The target was the PRC barrel domain of RimM, a ribosome maturation factor from Lawsonia intracellularis. Its binding site was a patch of β-strands and adjoining loops, where exposed leucines and prolines lay among polar and acidic side chains.

Target sequence: SNESYLCDLLGFSVVLDNTDEVIGKLEYVSFPGGQELWSIITPEGKEVLLPAIPEFVLEVDTNAQLIRINPPKGL

Starting nanobody (VHH) sequence: QVQLQESGGGLVQAGGSLRLSCAASGFTGSLNYMGWYRQAPGKEREFVAAIEKDGTEMYADSVKGRFTISRDNAKNTVYLQMNSLKPEDTAVYYCAALDKTDSRHDDYWGQGTQVTVSS

Structure prediction before any mutation:
């Protein structure tokens, strides 16, 4: 189930696919409409909200503890 | 408690347009995220579009270029302009929101509004 995977992903570093820029860490997951909404916290403490859909979340590397995203422009 | 009231659904011919509205009330934090999700018969609910309080817009690939989300922060209302509608857009559309304070993230969703696109 997704619950088991989500617990394992908290604290992973989140990077942009195109630049390898580190956005922050995945700190919290909420479920508006029954779908995962990821709360990514930047080093400055800003919250970036991202729907966790395949268009936006490209890769989860559990060995590197890293999540690669292609977010909408403006993130 | 937060209440989300959707409106604007209906029956429309393929190629047509509809505008959905969702008014939020009863929140105690900031409505950091408001969006639309849809569920067709026999399918899982899927993300459609969302807008953050700062105006950042997000769209699923299936609707990008056809749907436009917007938000009136003074009215705590989110809108979804749906153009170039296709039969596969037929679904119940649910408004959803994240109401956030320093200590909590609470998510909510409405009763839904039916959109039916005939070919």
């Amino acid at each position: 189930s997704n619950e088991s995977y989500l617990c394992d992903l908290l604290g992973f570093s989140v990077v942009l696919d195109n630049t390898d820029e580190v956005i922050g860490k995945l700190e919290y997951v909420s479920f508006p409409g029954g779908q995962e909404l990821w709360s990514i916290i930047t080093p400055e403490g800003k919250e970036v909200l991202l729907p966790a859909i395949p268009e936006f979340v490209l890769e989860v590397d559990t060995n590197a503890q890293l999540i690669r995203i292609n977010p909408p422009k403006g993130l | 408690q937060v209440q989300l009231q959707e409106s604007g659904g209906g029956l429309v011919q393929a190629g047509g347009s509809l505008r959905l509205s969702c008014a939020a009330s009863g929140f105690t934090g900031s409505l950091n995220y408001m969006g639309w999700y849809r569920q067709a018969p026999g399918k899982e609910r899927e993300f459609v579009a969302a807008i953050e309080k700062d105006g950042t817009e997000m769209y699923a690939d299936s609707v990008k270029g056809r749907f436009t989300i917007s938000r009136d922060n003074a009215k705590n209302t989110v809108y979804l302009q749906m153009n170039s509608l296709k039969p596969e857009d037929t679904a119940v559309y649910y408004c959803a929101a994240l109401d956030k304070t320093d200590s909590r993230h609470d998510d909510y969703w409405g009763q839904g509004t039916q959109v039916t696109v005939s070919s």

All structures and outcomes here were computed, not measured. Numbering is sequential along each chain and follows no antibody scheme.

In the starting model, the nanobody's Tyr33 lay against target Pro32, Leu37, Leu49 and Pro51. Framework residues Tyr37 and Arg45 met the target loop around Gly33, while CDR3 reached target Tyr28, Phe31 and Glu47. Each variant was made from the best design so far, called the parent, and compared with it.

## Variant 1: position 107

The first variant carried glycine in place of Asp107, a CDR3 residue that had hydrogen-bonded to the backbone of target Phe31 and rested against both Phe31 and Pro32. Predicted affinity fell, and the mutation was dropped. The complex could not be modelled with confidence. Glycine has no side chain to accept a hydrogen bond, so an anchor on the target loop was probably lost.

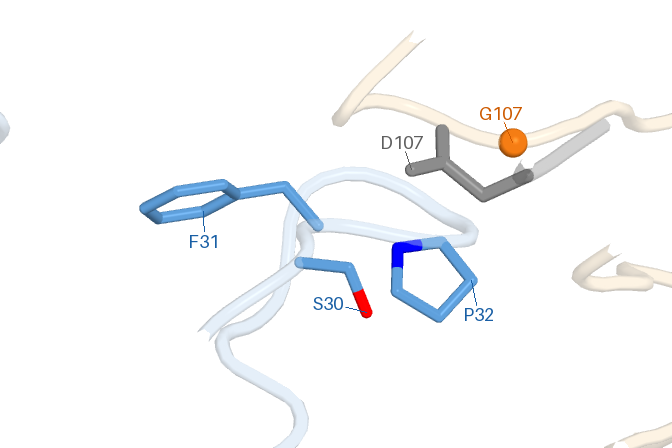
Glycine in place of Asp107 near target Phe31 and Pro32, with the old side chain in gray, the new residue in orange and target residues in blue. Throughout, dashed lines are the polar contacts of just the one model drawn; some don't hold up in repeat predictions, and the text doesn't count them.

## Variant 2: positions 57 and 107

Tyrosine in place of Glu57 was combined with valine in place of Asp107. Glu57, in CDR2, had only grazed target Pro72, whereas Asp107 had held the backbone of target Phe31. This was a far poorer predicted binder, with no reliable binding geometry, and it was discarded. Valine cannot reproduce the aspartate's hydrogen bond, although the tyrosine may also have contributed.

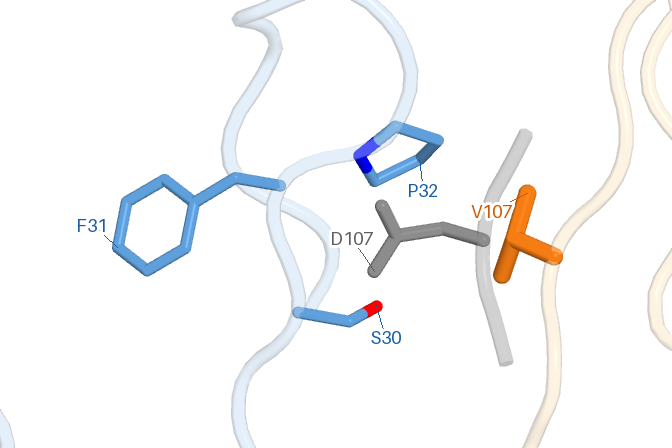
Valine in place of Asp107, beside target Ser30, Phe31 and Pro32.

## Variant 3: position 52

Leucine was introduced in place of Glu52, a CDR2 residue lying against target Leu49. The mutation was computed to be favorable, and the variant became the parent. Leu52 kept the same partner, while the binder's Tyr33 lost its contact with Leu49. The likely benefit was the removal of a charge from a nonpolar surface, where a carboxylate sheds water without compensation.

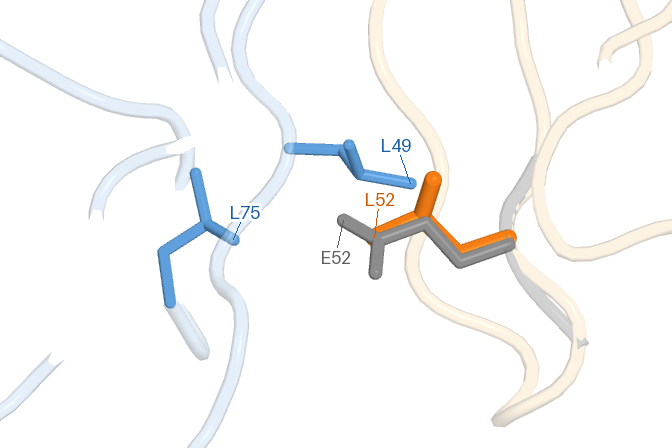
Leucine in place of Glu52, with target Leu49 and Leu75.

## Variant 4: positions 98 and 104

CDR3 received histidine in place of Leu98, which had touched target Leu49, and serine in place of Arg104, which had no lasting target contact. Predicted affinity was essentially unchanged, so the parent was retained. His98 hydrogen-bonded to target Ser30 and lay against Leu37 and Leu49. However, target Glu47 lost its salt bridge to Lys100 and its hydrogen bond to His105, and the binder's Trp109 left target Gly33. Gains and losses may have cancelled.

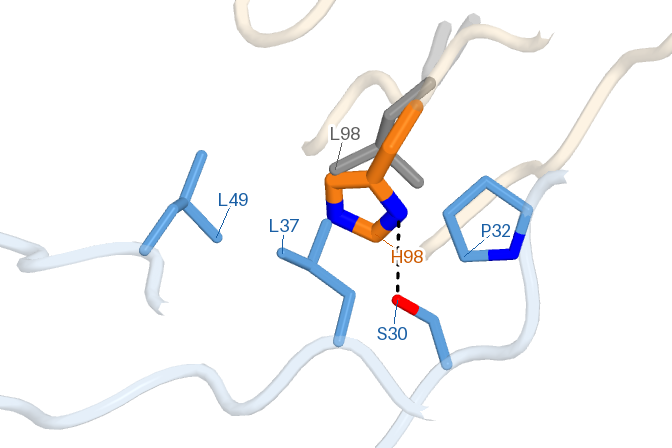
Histidine in place of Leu98, among target Ser30, Leu37 and Leu49.

## Variant 5: position 32

This variant had aspartate in place of Asn32, a CDR1 residue that had brushed target Glu47 and Leu49. The predicted effect was neutral, and the parent stood. Asp32 remained in marginal contact with Leu49, and the binder's His105 lost its hydrogen bond to Glu47. The position appeared too peripheral to matter much alone.

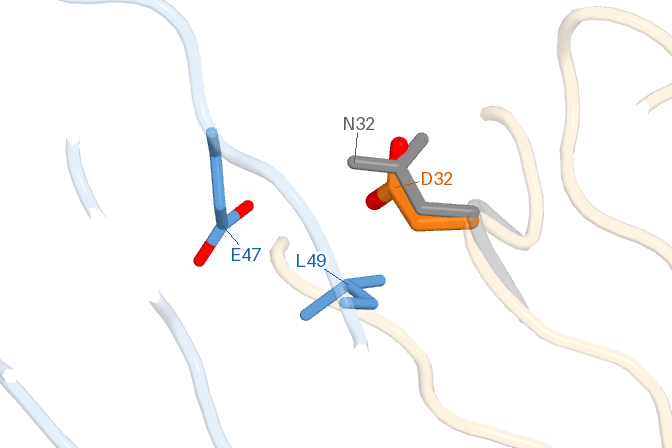
Aspartate in place of Asn32, near target Glu47 and Leu49.

## Variant 6: positions 32 and 102

Aspartate in place of Asn32, at the fringe of target Glu47 and Leu49, was now paired with glycine in place of Asp102, a CDR3 residue without a stable target partner. Predicted affinity rose, and both mutations were carried forward.

The binder's His105 gained close contact with target Glu47, but Gly102 formed no persistent contact and Asp32 put a like charge near Glu47, so the contacts explained little. Since Asp32 alone had been neutral, the glycine was implicated, by itself or in combination. It may have relaxed CDR3 or removed a negative charge unwelcome near an acidic site.

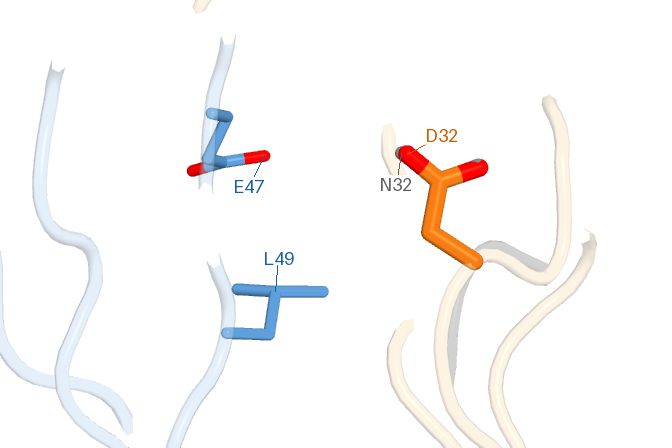
Aspartate in place of Asn32 in the double mutant, with target Glu47 and Leu49.

## Variant 7: position 98

Histidine in place of Leu98, the neighbor of target Leu49, was next tested alone. The variant was about as good a predicted binder as the parent and was not adopted. His98 again bonded to target Ser30 and touched Leu37 and Leu49, while target Glu47 lost the Lys100 salt bridge and its contacts with His105. One polar interaction seemed to come at the expense of others.

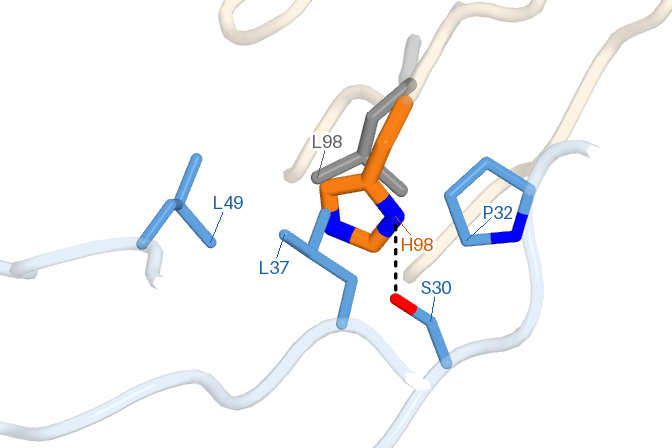
Histidine in place of Leu98, with target Ser30, Pro32, Leu37 and Leu49.

## Variant 8: positions 58 and 105

The mutations were valine in place of Met58 and tryptophan in place of His105. Met58, in CDR2, had spanned target Pro51, Phe56 and Pro72; His105 had lain against target Tyr28 and hydrogen-bonded to Glu47. The predicted effect was strongly negative, and neither was kept. No dependable model of the complex emerged. Valine may have been too short or tryptophan too bulky, but their effects could not be separated.

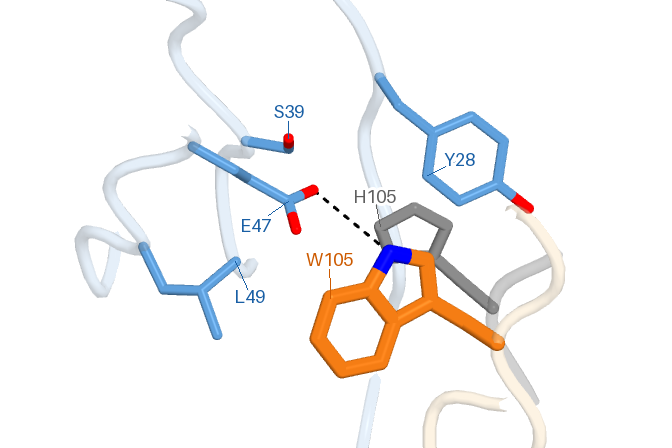
Tryptophan in place of His105, near target Tyr28, Ser39 and Glu47.

## Variant 9: positions 100 and 107

Asparagine in place of Lys100 accompanied phenylalanine in place of Asp107. The lysine had formed a salt bridge with target Glu47, and the aspartate had bonded to the backbone of target Phe31. Predicted affinity fell sharply, and the variant was set aside. The nanobody's placement became uncertain. All three variants lacking Asp107 had now fared badly, which suggested a need for its hydrogen bond, though losing the lysine may have added to the cost.

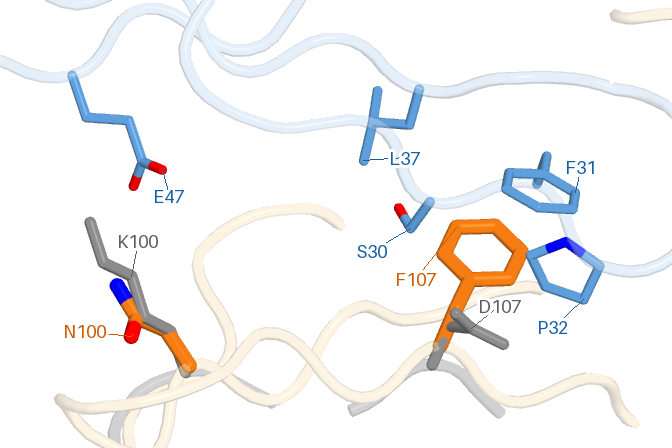
Phenylalanine in place of Asp107 and asparagine in place of Lys100, with target Phe31, Pro32 and Glu47.

## Variant 10: positions 98 and 105

Histidine in place of Leu98 was joined by arginine in place of His105. Leu98 had touched target Leu49, and His105 had engaged target Tyr28 and Glu47. The result was a better predicted binder, which became the parent.

His98 lay against target Ser30 and Leu37, hydrogen-bonding to the serine. Arg105 kept the Tyr28 contact, hydrogen-bonded to target Ser39 and took over the Glu47 salt bridge from Lys100. The long, cationic arginine plausibly supplied the partner that Glu47 had lacked in earlier His98 variants.

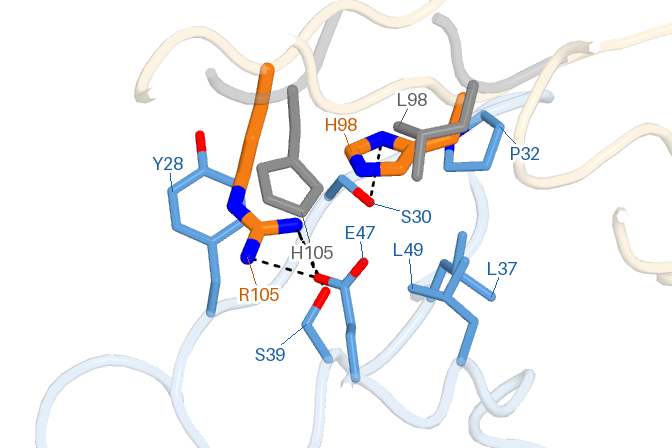
Arginine in place of His105 and histidine in place of Leu98, with target Tyr28, Ser30, Leu37, Ser39 and Glu47.

## Variant 11: positions 33 and 52

This variant carried phenylalanine in place of Tyr33 and lysine in place of Leu52. Tyr33, in CDR1, had covered target Pro32, Leu37 and Pro51, and Leu52 had met target Leu49. The pair was computed to be highly unfavorable and was rejected. With no trustworthy arrangement to inspect, the cause remained open: lysine brought a charge to a nonpolar patch, and phenylalanine removed a possibly useful hydroxyl.

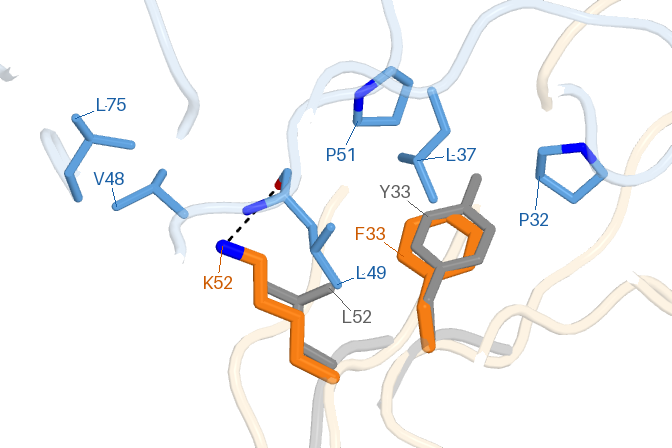
Phenylalanine in place of Tyr33 and lysine in place of Leu52, with target Pro32, Leu37, Leu49 and Pro51.

## Variant 12: position 105

Tyrosine was put in place of Arg105, which had engaged target Tyr28, Ser39 and Glu47. Predicted affinity fell steeply, so arginine stayed. Tyr105 still touched Tyr28 but made neither the hydrogen bond nor the salt bridge, and the binder's His98 shifted its packing from target Ser30 to Leu49. Aromatic contact apparently could not replace the arginine's polar interactions.

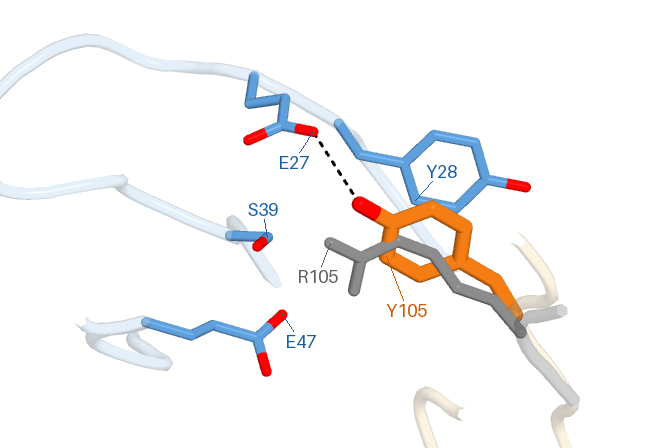
Tyrosine in place of Arg105, beside target Tyr28, Ser39 and Glu47.

## Variant 13: positions 33 and 98

Proline in place of Tyr33 came with tryptophan in place of His98. The tyrosine had rested on target Pro32, Leu37 and Pro51, and the histidine on target Ser30 and Leu37. A much poorer predicted binder resulted, leaving the parent unchanged. Its binding mode was unresolved. Proline removed a broad ring and may have distorted CDR1, while tryptophan may have crowded Ser30; either could have been responsible.

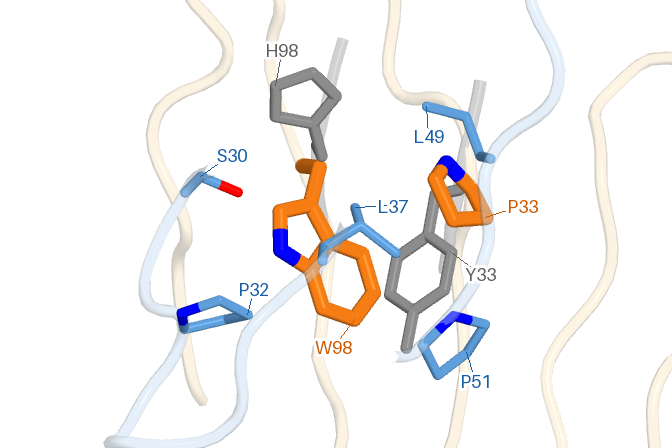
Tryptophan in place of His98 and proline in place of Tyr33, with target Ser30, Pro32, Leu37 and Pro51.

## Variant 14: positions 98 and 104

Leucine returned in place of His98, the partner of target Ser30 and Leu37, together with serine in place of Arg104, which had no regular partner. The predicted effect was negative, and the parent was kept.

Leu98 touched target Leu37 and Leu49 but could not bond to Ser30. The binder's Lys100 regained its salt bridge to target Glu47, while Arg105 lost its bond to target Ser39. Ser104 stayed clear of the interface. This suggested that His98 and Arg105 worked best together, although an indirect effect of the serine was not excluded.

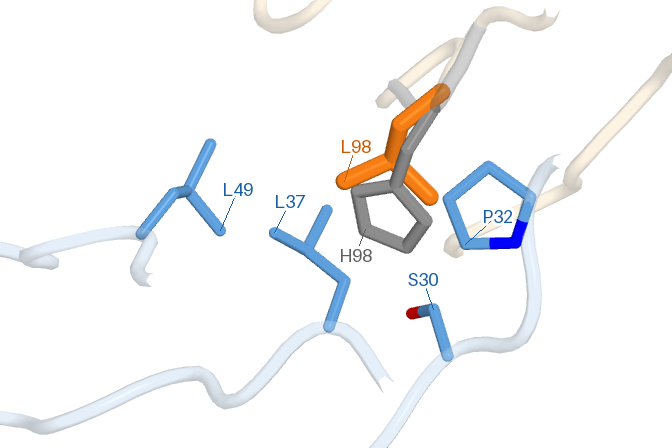
Leucine in place of His98, among target Ser30, Leu37 and Leu49.

## Variant 15: positions 33 and 52

Isoleucine in place of Tyr33 and methionine in place of Leu52 altered the residues covering target Pro32, Leu37, Pro51 and Leu49. The combination was computed to be very unfavorable and went no further. No well-defined complex was obtained. Both replacements were nonpolar, so shape probably mattered beyond hydrophobicity, but neither mutation was tested alone.

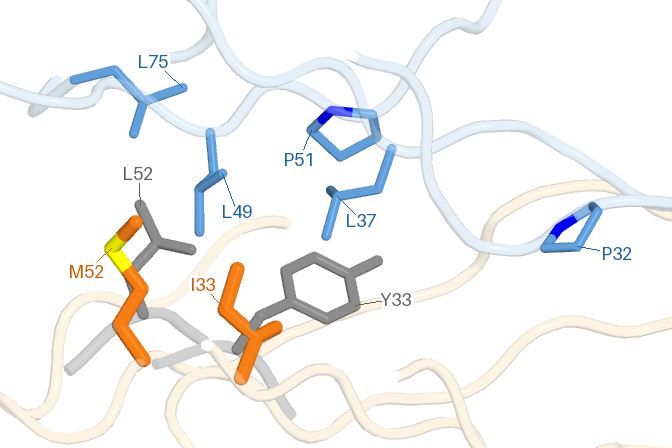
Isoleucine in place of Tyr33 and methionine in place of Leu52, with target Pro32, Leu37, Leu49 and Pro51.

## Variant 16: position 52

Phenylalanine was tested in place of Leu52, which had lain against target Leu49. Predicted affinity fell greatly, and leucine was retained. Phe52 still reached Leu49, and new contacts appeared elsewhere, including binder Phe47 with target Phe56. However, Tyr33 lost its packing against target Pro32, as did His98 against target Ser30. The larger ring seemed to have shifted the interface.

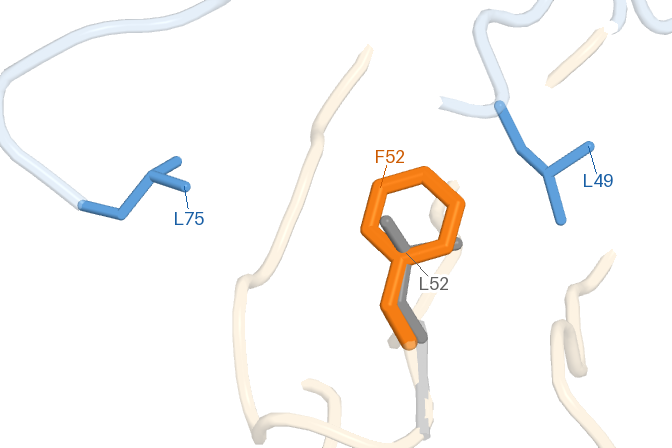
Phenylalanine in place of Leu52, near target Leu49 and Leu75.

## Variant 17: position 52

Asparagine in place of Leu52 changed the same contact with target Leu49. Predicted affinity held roughly level, and the parent remained. Asn52 hydrogen-bonded to the backbone of Leu49, a residue that the binder's His98 now also touched. Asparagine is uncharged and close to leucine in size, and its hydrogen bond may have offset the lost nonpolar contact.

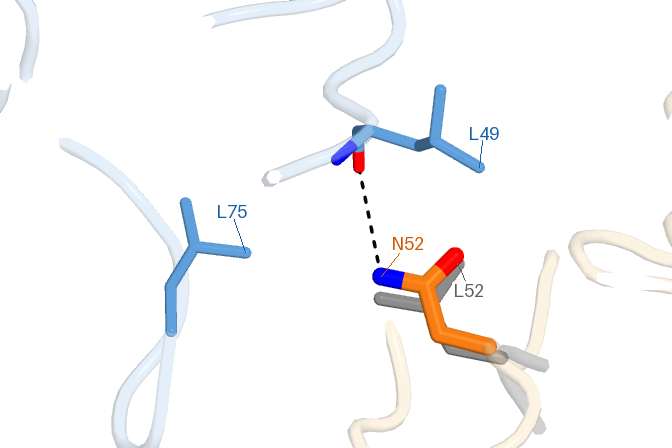
Asparagine in place of Leu52, with target Leu49 and Leu75.

## The final design and the target's preferences

The best design was variant 10, a far better predicted binder than the start, with a confidently modelled interface. It differed by Asp32, Leu52, His98, Gly102 and Arg105.

Final sequence: QVQLQESGGGLVQAGGSLRLSCAASGFTGSLDYMGWYRQAPGKEREFVAAILKDGTEMYADSVKGRFTISRDNAKNTVYLQMNSLKPEDTAVYYCAAHDKTGSRRDDYWGQGTQVTVSS

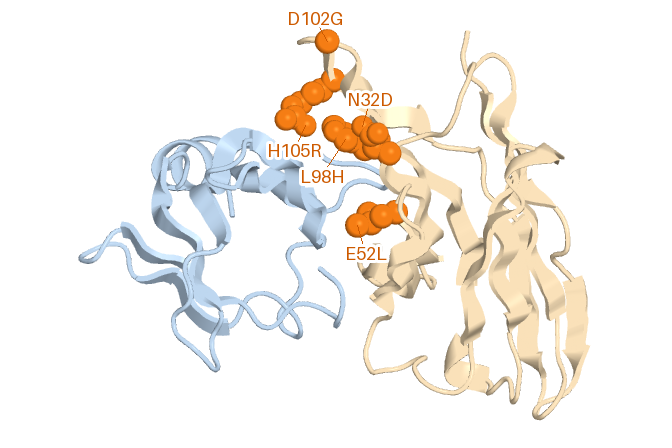
The final complex, with the target in pale blue, the binder in pale orange and the side chains that differ from the start as orange spheres.

The predictions favored a CDR3 that satisfied the target's polar groups: histidine at 98 for Ser30, paired with arginine at 105 for Tyr28, Ser39 and Glu47, and aspartate at 107 for the Phe31 backbone. Over the nonpolar patch they favored a compact, uncharged residue at 52, either leucine or asparagine, and retention of Tyr33 and Met58, although those two were only ever changed alongside other positions. Gly102 with Asp32 helped for reasons that stayed unclear. The binder's framework residues Tyr37, Arg45, Phe47 and Asp61, with Ala96 in CDR3, completed the interface but were never varied.

The predictions disfavored a charge or a bulky ring at 52 and tyrosine in place of Arg105. Every variant that gave up Tyr33 or Asp107 was also a poorer predicted binder.